Interviewer: The target is a LysR substrate-binding domain-containing protein from Thomasclavelia, possibly just one domain, and the binder is a nanobody.

Target: MELGIIHTLSSQYIPDTIRGYLQQYPQTEFKIQTDKTENIIKGLKEHKYDIGFCGKIIAPELVFIPVLYQEFVAVVPPDHELANKQEISLEELVNYDLVGYLDDLVIAQTVKEIFAEHKLEPRYISKQENELLIGGMINQGFGVGIAANTSFLKEFDLKVISLKLKKDYRVIYLVYNKVDYISVAAENFINYIAINKINL

Starting nanobody: QVQLQESGGGLVQAGGSLRLSCAASGTTGGIYIMGWYRQAPGKQREWVAGITSTGLTNYADFVKGRFTISRDNAKNTVFLQMNSLKPEDTAVYYCNRKDLDLEDEPEPWGKGTQVTVSS

The predicted pose of the binder on its target:
């Protein structure tokens, strides 16, 4: 079974889900590749992947099932003046130079919309592919950030601070092509996730 | 449009059993979940049990070991066997079908079937 996943899922969600699934379907083999959402969507249309786990890009032939909600958090060095706060506003955060996501990522568009809703203009000094790289740049003192709250941030001695947001999360989807043949293995995996991993 | 008809409710004493039925019509194949939900007066509707198009089942914690969901593939019918009933199981029970390939297209809720458990 060919999976395309965004990098943020590689440390926990995907391994945990596969462990549970293999208890019922022990003969299943997985080939897993990480990529950005745009390439996963393309791979689903081109039959490179059986199933994708990514953000949403409108595509009529694909089904998008919400499977994970990731909180957005502020990330600062441990000696930063914000480090002792329990919660901060975006208005407080934008006073600093930011490390953010590459502009072509779906999560970057979500963050851009969050700042625009608050009528704020962030000043980015660095843009990175994922939370591990964002955390690494912040840990070296390049700035502060807004990022998805993932286990990758724990790689560093950073302070994770709650953000006062109207909508403080992004959505990750299970994605498959409904127009084409779906293998028995892929159907079993989709059904497993639907009954065990999605709030019903 | 898919039509769902719940039946098998009634009045039963605590510790008793009931079997609910959900007959579906107008359905097609595909990837779906059939589920039972319940709603007591003044409370939110809550999920009870589900069965997938491939026969996988799951249950809410408050019914595990007491309720069993099953289906009759030939009749397009889903059943909920309810054993060891408690007064807190008193509610209107609804069935619902969620087609996973029809994004954001919830099925309308039917009238449901009343289950009343006396102490």
């Amino acid at each position: 079974m060919e999976l395309g996943i965004i990098h943020t899922l590689s440390s926990q969600y995907i391994p945990d889900t596969i462990r549970g699934y293999l208890q019922q379907y022990p003969q299943t083999e997985f080939k897993i590749q990480t990529d950005k959402t745009e390439n996963i969507i393309k791979g689903l249309k081109e039959h490179k992947y059986d199933i994708g786990f990514c953000g949403k890009i409108i595509a009529p032939e694909l089904v998008f099932i919400p499977v994970l909600y990731q909180e957005f958090v502020a990330v600062v060095p441990p000696d930063h003046e914000l480090a002792n706060k329990q919660e901060i506003s975006l208005e407080e955060l934008v006073n600093y130079d930011l490390v953010g996501y590459l502009d072509d990522l779906v999560i970057a568009q979500t963050v851009k919309e969050i700042f625009a809703e608050h009528k704020l203009e962030p000043r980015y000094i660095s843009k990175q592919e994922n939370e591990l790289l964002i955390g690494g740049m912040i840990n070296q003192g390049f700035g502060v950030g807004i990022a998805a709250n993932t286990s990758f941030l724990k790689e560093f001695d950073l302070k994770v601070i709650s953000l006062k947001l109207k909508k403080d999360y992004r959505v990750i989807y299970l994605v498959y092509n409904k127009v084409d043949y779906i293998s028995v293995a892929a159907e079993n995996f989709i059904n497993y996730i639907a009954i065990n991993k999605i709030n019903l | 449009q898919v039509q769902l008809q719940e039946s098998g409710g009634g009045l039963v004493q605590a510790g008793g059993s009931l079997r609910l039925s959900c007959a579906a019509s107008g359905t097609t194949g595909g990837i779906y979940i059939m589920g039972w939900y319940r709603q007591a007066p003044g409370k939110q509707r809550e999920w009870v049990a589900g069965i997938t198009s491939t026969g996988l089942t799951n249950y809410a914690d408050f019914v595990k070991g007491r309720f069993t969901i099953s289906r009759d593939n030939a009749k397009n019918t889903v059943f909920l066997q309810m054993n060891s009933l408690k007064p807190e199981d008193t509610a209107v029970y609804y069935c619902n079908r969620k087609d996973l390939d029809l994004e954001d297209e919830p099925e309308p809720w039917g009238k449901g079937t009343q289950v009343t458990v006396s102490s």

Where is the site?

Designer: It lies along the target helix spanning Glu187 to Asn196, with neighboring loops and strands that supply Val63, Ile65 and Tyr176. Numbering is sequential along each chain, with no antibody scheme. Every structure and binding outcome here comes from computation, not experiment. Each trial alters the best design so far, called the template.

Interviewer: What does Asp101Thr do in the nanobody's CDR3?

Designer: It ranks about the same, so the template stays. Aspartate grazes target Val63, Tyr176 and Lys178, and threonine grazes the first two. Extra packing elsewhere against the target helix brings no net gain.

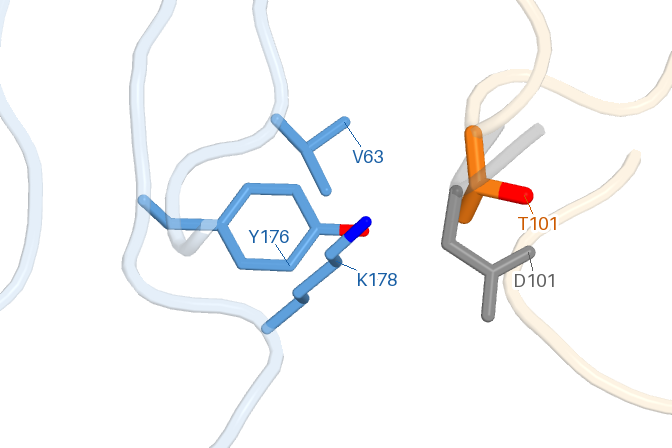
Asp101Thr near target Val63, Tyr176 and Lys178, with the old side chain gray, the new orange and target residues blue. The close-ups each come from a single predicted structure, whose polar contacts are dashed; the description keeps to bonds found in a majority of the models.

Interviewer: And Gly50Tyr in CDR2, with Asp101Trp and Glu103Gln in CDR3?

Designer: That combination is predicted to bind far worse. In the template, Gly50 brushes target Ile195 and Glu103 forms a salt bridge with target Lys56. The variant cannot be placed reliably. Added bulk may be responsible, but no replacement is isolated.

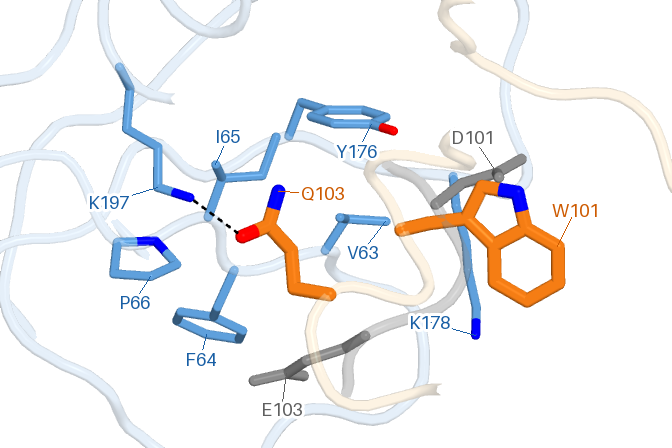
Glu103Gln and Asp101Trp with target residues including Val63, Ile65 and Tyr176.

Interviewer: What about Ile31Tyr in CDR1?

Designer: It ranks far worse. Isoleucine nestles against target Tyr176, Glu187 and Ile190. Tyrosine leaves the binding arrangement uncertain, perhaps because its long, hydroxyl-tipped ring fits poorly there.

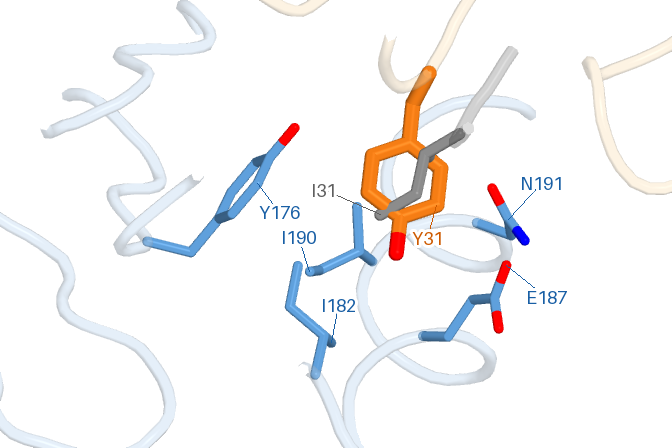
Ile31Tyr beside target Tyr176, Glu187 and Ile190.

Interviewer: Next door, Gly30Tyr?

Designer: It is expected to hurt. Glycine has no steady target contact and the variant's placement is uncertain, so contacts don't explain this. The loop may need glycine's flexibility.

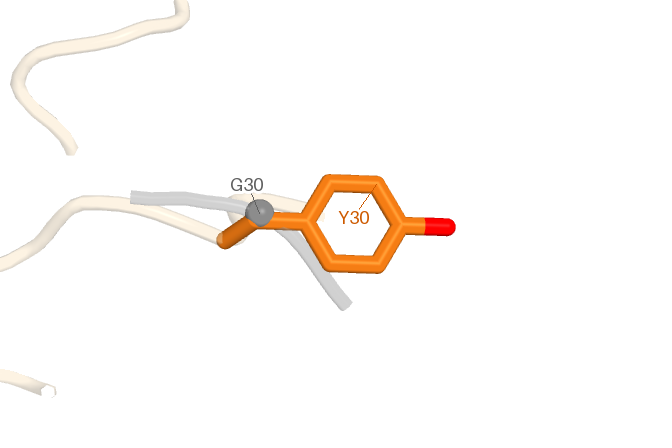
Gly30Tyr, with no target residue close enough to draw.

Interviewer: How about Tyr32Pro and Ile33Tyr in CDR1, plus Ser53Met in CDR2?

Designer: Together they are computed to be strongly unfavorable. Originally, Ile33 rests on target Ala194, while Tyr32 skims target Asn191 and Ser53 hydrogen-bonds to it. No dependable complex emerges afterward. Methionine lacks serine's hydroxyl, though any of the three could be responsible.

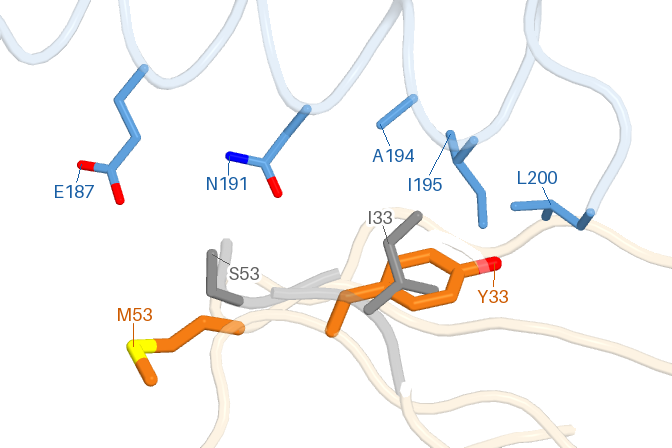
Ile33Tyr and Ser53Met laid onto the earlier pose, near target Glu187, Asn191 and Ala194.

Interviewer: What happens with Glu103Pro in CDR3?

Designer: It is predicted to bind better and becomes the template. The salt bridge to target Lys56 gives way to packing against target Val63. Proline's nonpolar ring may suit that strand and stiffen the loop, whereas an exposed salt bridge often contributes little in water.

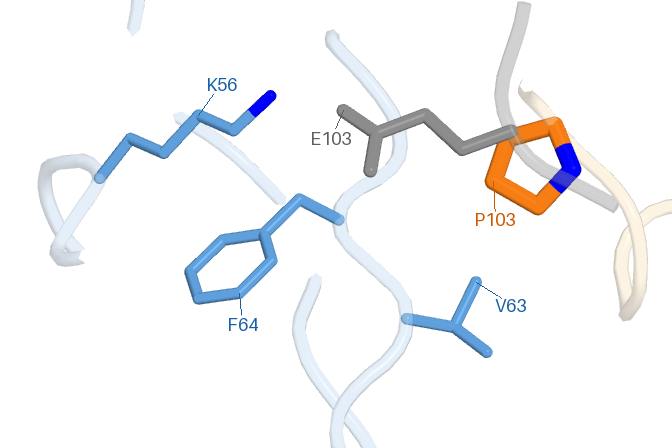
Glu103Pro with target Lys56, Val63 and Phe64.

Interviewer: And Asp101Gly?

Designer: The ranking is essentially unchanged, so aspartate stays. In this template it hydrogen-bonds to target Tyr176, while glycine only skims that residue and Val63. The bond therefore seems dispensable.

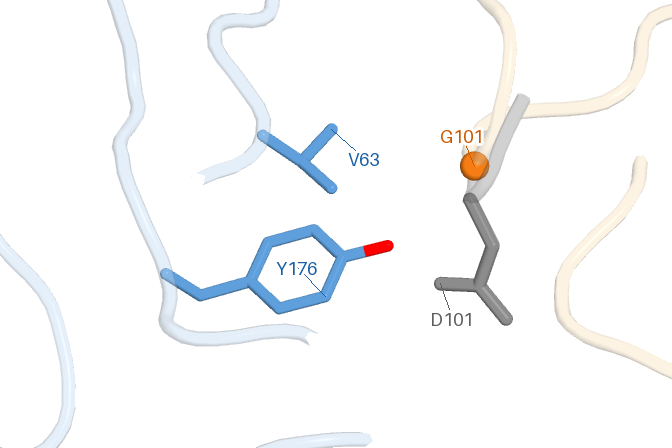
Asp101Gly near target Val63 and Tyr176.

Interviewer: Back in CDR1, what about Ile31Phe?

Designer: It ranks worse. Phenylalanine keeps isoleucine's partners and adds target Ile182, and binder Asp104 gains a salt bridge to target Lys56. However, binder Leu56 loses its packing against target Tyr192. With both aromatics unfavorable at position 31, a ring may disturb how the nanobody sits.

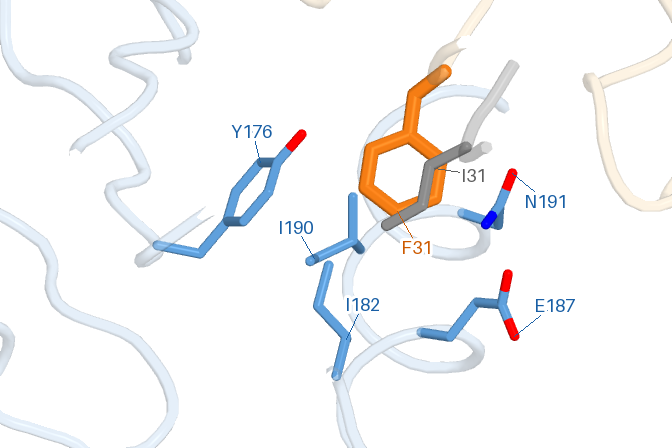
Ile31Phe among target Tyr176, Ile182, Glu187 and Ile190.

Interviewer: And Ile33Trp in the same loop?

Designer: Predicted binding is far worse. Isoleucine now lies against target Ala194 and Ile195, and tryptophan yields no trustworthy placement. Its double ring is probably too large this close to the helix.

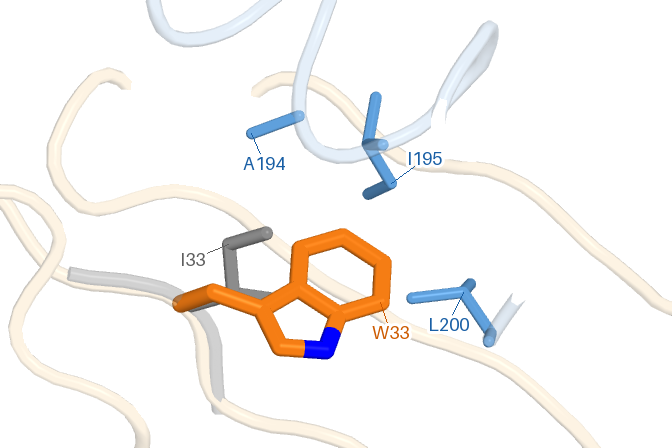
Ile33Trp laid onto the earlier pose, beside target Ala194, Ile195 and Leu200.

Interviewer: What comes of Ile51Met and Leu56Tyr in CDR2, with Lys98Arg in CDR3?

Designer: The set ranks far worse. In the template, Leu56 meets target Tyr25, Asn191 and Tyr192, Ile51 scarcely reaches target Ile195, and Lys98 has no steady partner. The variant's geometry is unresolved, so crowding at position 56 is only a guess.

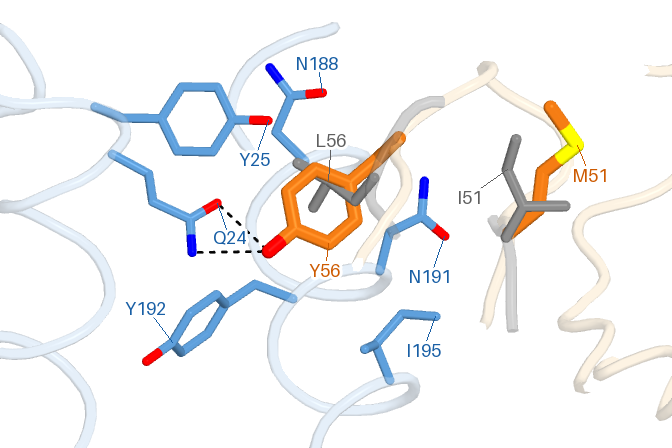
Leu56Tyr and Ile51Met near target Tyr25, Asn191, Tyr192 and Ile195.

Interviewer: How does Asp101Pro fare?

Designer: It is computed to be unfavorable. Aspartate bonds to target Tyr176, while proline's contacts cannot be assigned confidently. Since glycine is tolerated without that bond, backbone restriction is the likelier problem.

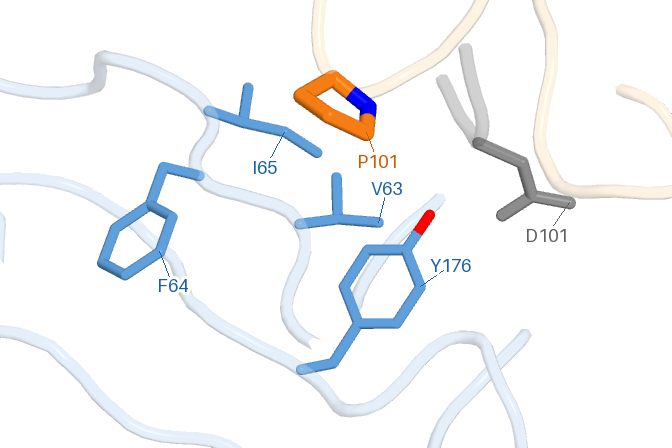
Asp101Pro laid onto the earlier pose, near target Val63, Ile65 and Tyr176.

Interviewer: And the charge reversal Lys98Glu?

Designer: It is predicted to bind worse. Lysine has no lasting target contact and the variant has no clear docking position, so the contacts offer no explanation.

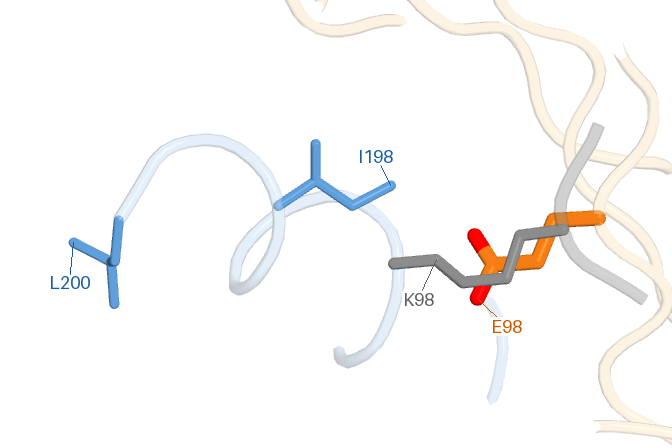
Lys98Glu with target Ile198 and Leu200.

Interviewer: What about Asn58Lys in CDR2?

Designer: It is expected to help, and joins Pro103 in the template. Packing against target Ile195 remains, while the hydrogen bond moves from that residue's backbone to the backbone of Asn196. Binder Ile33 and framework Trp47 also gain contact with target Ile198, and Trp47 with target Asn199. Lysine's reach and positive charge may suit the exposed carbonyls at the helix end.

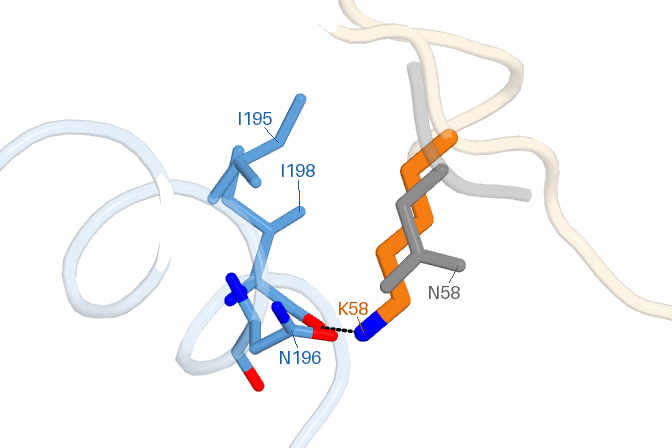
Asn58Lys beside target Ile195, Asn196 and Ile198.

Interviewer: And Thr52Trp in CDR2, with Leu100Met and Asp101Thr in CDR3?

Designer: They rank far worse. Beforehand, Thr52 sits against target Asn191 and Ile195, Leu100 meets target Ile65 and Ala194, and Asp101 bonds to target Tyr176. The new interface cannot be modelled confidently. Tryptophan crowding the helix is plausible, but is not tested alone.

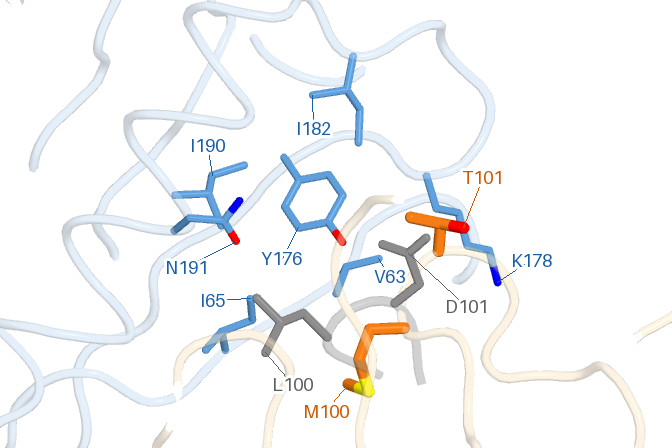
Leu100Met and Asp101Thr with target residues including Val63, Ile65 and Tyr176.

Interviewer: What does Lys98Glu do on this newer template?

Designer: Again it ranks worse. Neither side chain steadily touches the target, so the cause may be indirect, through loop shape or overall charge.

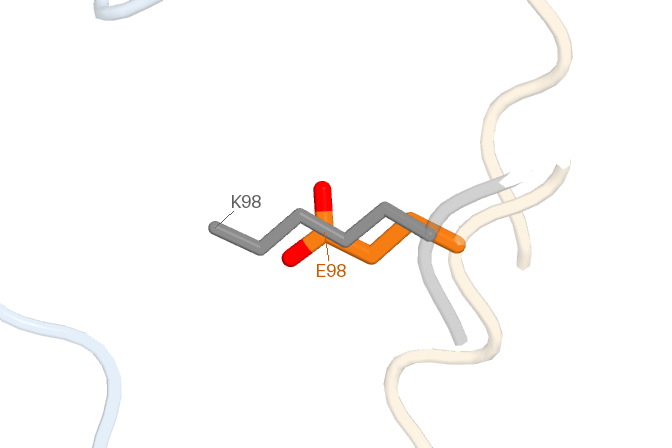
Lys98Glu, with no target residue within drawing distance.

Interviewer: How about Ile33Val in CDR1?

Designer: It is expected to hurt. Valine keeps target Ile198 but loses Ala194 and Ile195. Binder Lys58 still bonds to target Asn196, though no longer through the backbone. Given the tryptophan result, position 33 seems to need a closely matched size.

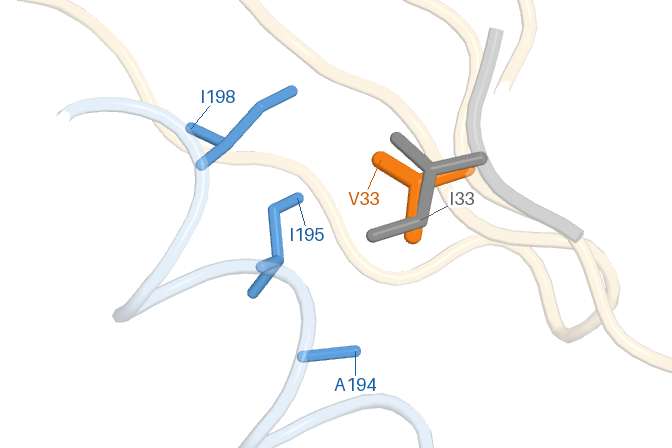
Ile33Val beside target Ala194, Ile195 and Ile198.

Interviewer: And Leu56Ile in CDR2, with Asp101Ser and Glu107Asp in CDR3?

Designer: The combination is computed to be favorable, and all three enter the template. Leucine at this stage contacts only target Tyr192, whereas isoleucine also reaches Tyr25, Asn188 and Asn191. Binder Thr54 gains a hydrogen bond to target Asn188. Ser101 gives up the bond to target Tyr176, and position 107 has no steady contact either way. Binder Trp47 loses target Asn199, and binder Leu100 loses target Ile65. Isoleucine's branching may fit the helix better, but the credit cannot be divided.

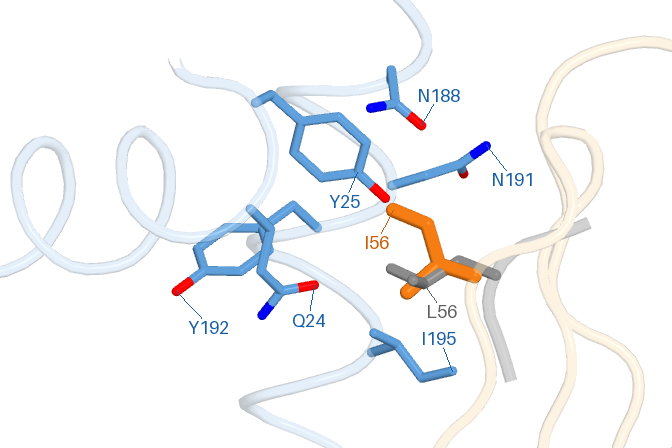
Leu56Ile among target Tyr25, Asn188, Asn191 and Tyr192.

Interviewer: Which design is best overall?

Designer: The one carrying Leu56Ile, Asn58Lys, Asp101Ser, Glu103Pro and Glu107Asp. It is predicted to bind far better than the start, with moderate confidence in its interface.

Final nanobody: QVQLQESGGGLVQAGGSLRLSCAASGTTGGIYIMGWYRQAPGKQREWVAGITSTGITKYADFVKGRFTISRDNAKNTVFLQMNSLKPEDTAVYYCNRKDLSLPDEPDPWGKGTQVTVSS

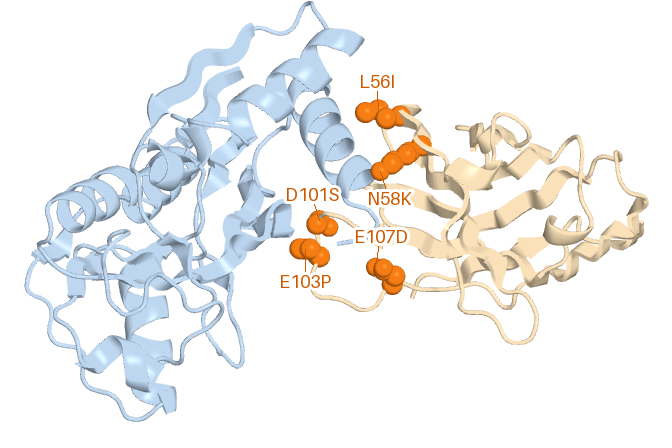
The final complex, with the target pale blue, the binder pale orange and side chains differing from the start as orange spheres.

Interviewer: So what does this target want from a binder?

Designer: The predictions favor medium-sized aliphatic side chains along its helix: binder Ile31 against target Tyr176, Glu187 and Ile190, Ile33 against Ala194 and Ile195, Ile56 against Tyr25 and Tyr192, and Leu100 against Ala194. Small hydroxyl-bearing residues serve the polar stretch, with binder Thr52 resting on target Asn191 and Ile195, and binder Ser53 and Thr54 sharing hydrogen bonds to target Glu187, Asn188 and Asn191.

They also favor lysine at binder position 58, reaching the helix end, and proline at 103, against target Val63 and Ile65. Binder position 101 appears to tolerate several small residues. The predictions disfavor aromatics at binder position 31, tryptophan or valine at 33, tyrosine at 30, glutamate at 98, proline at 101, and combinations that add bulk to CDR2.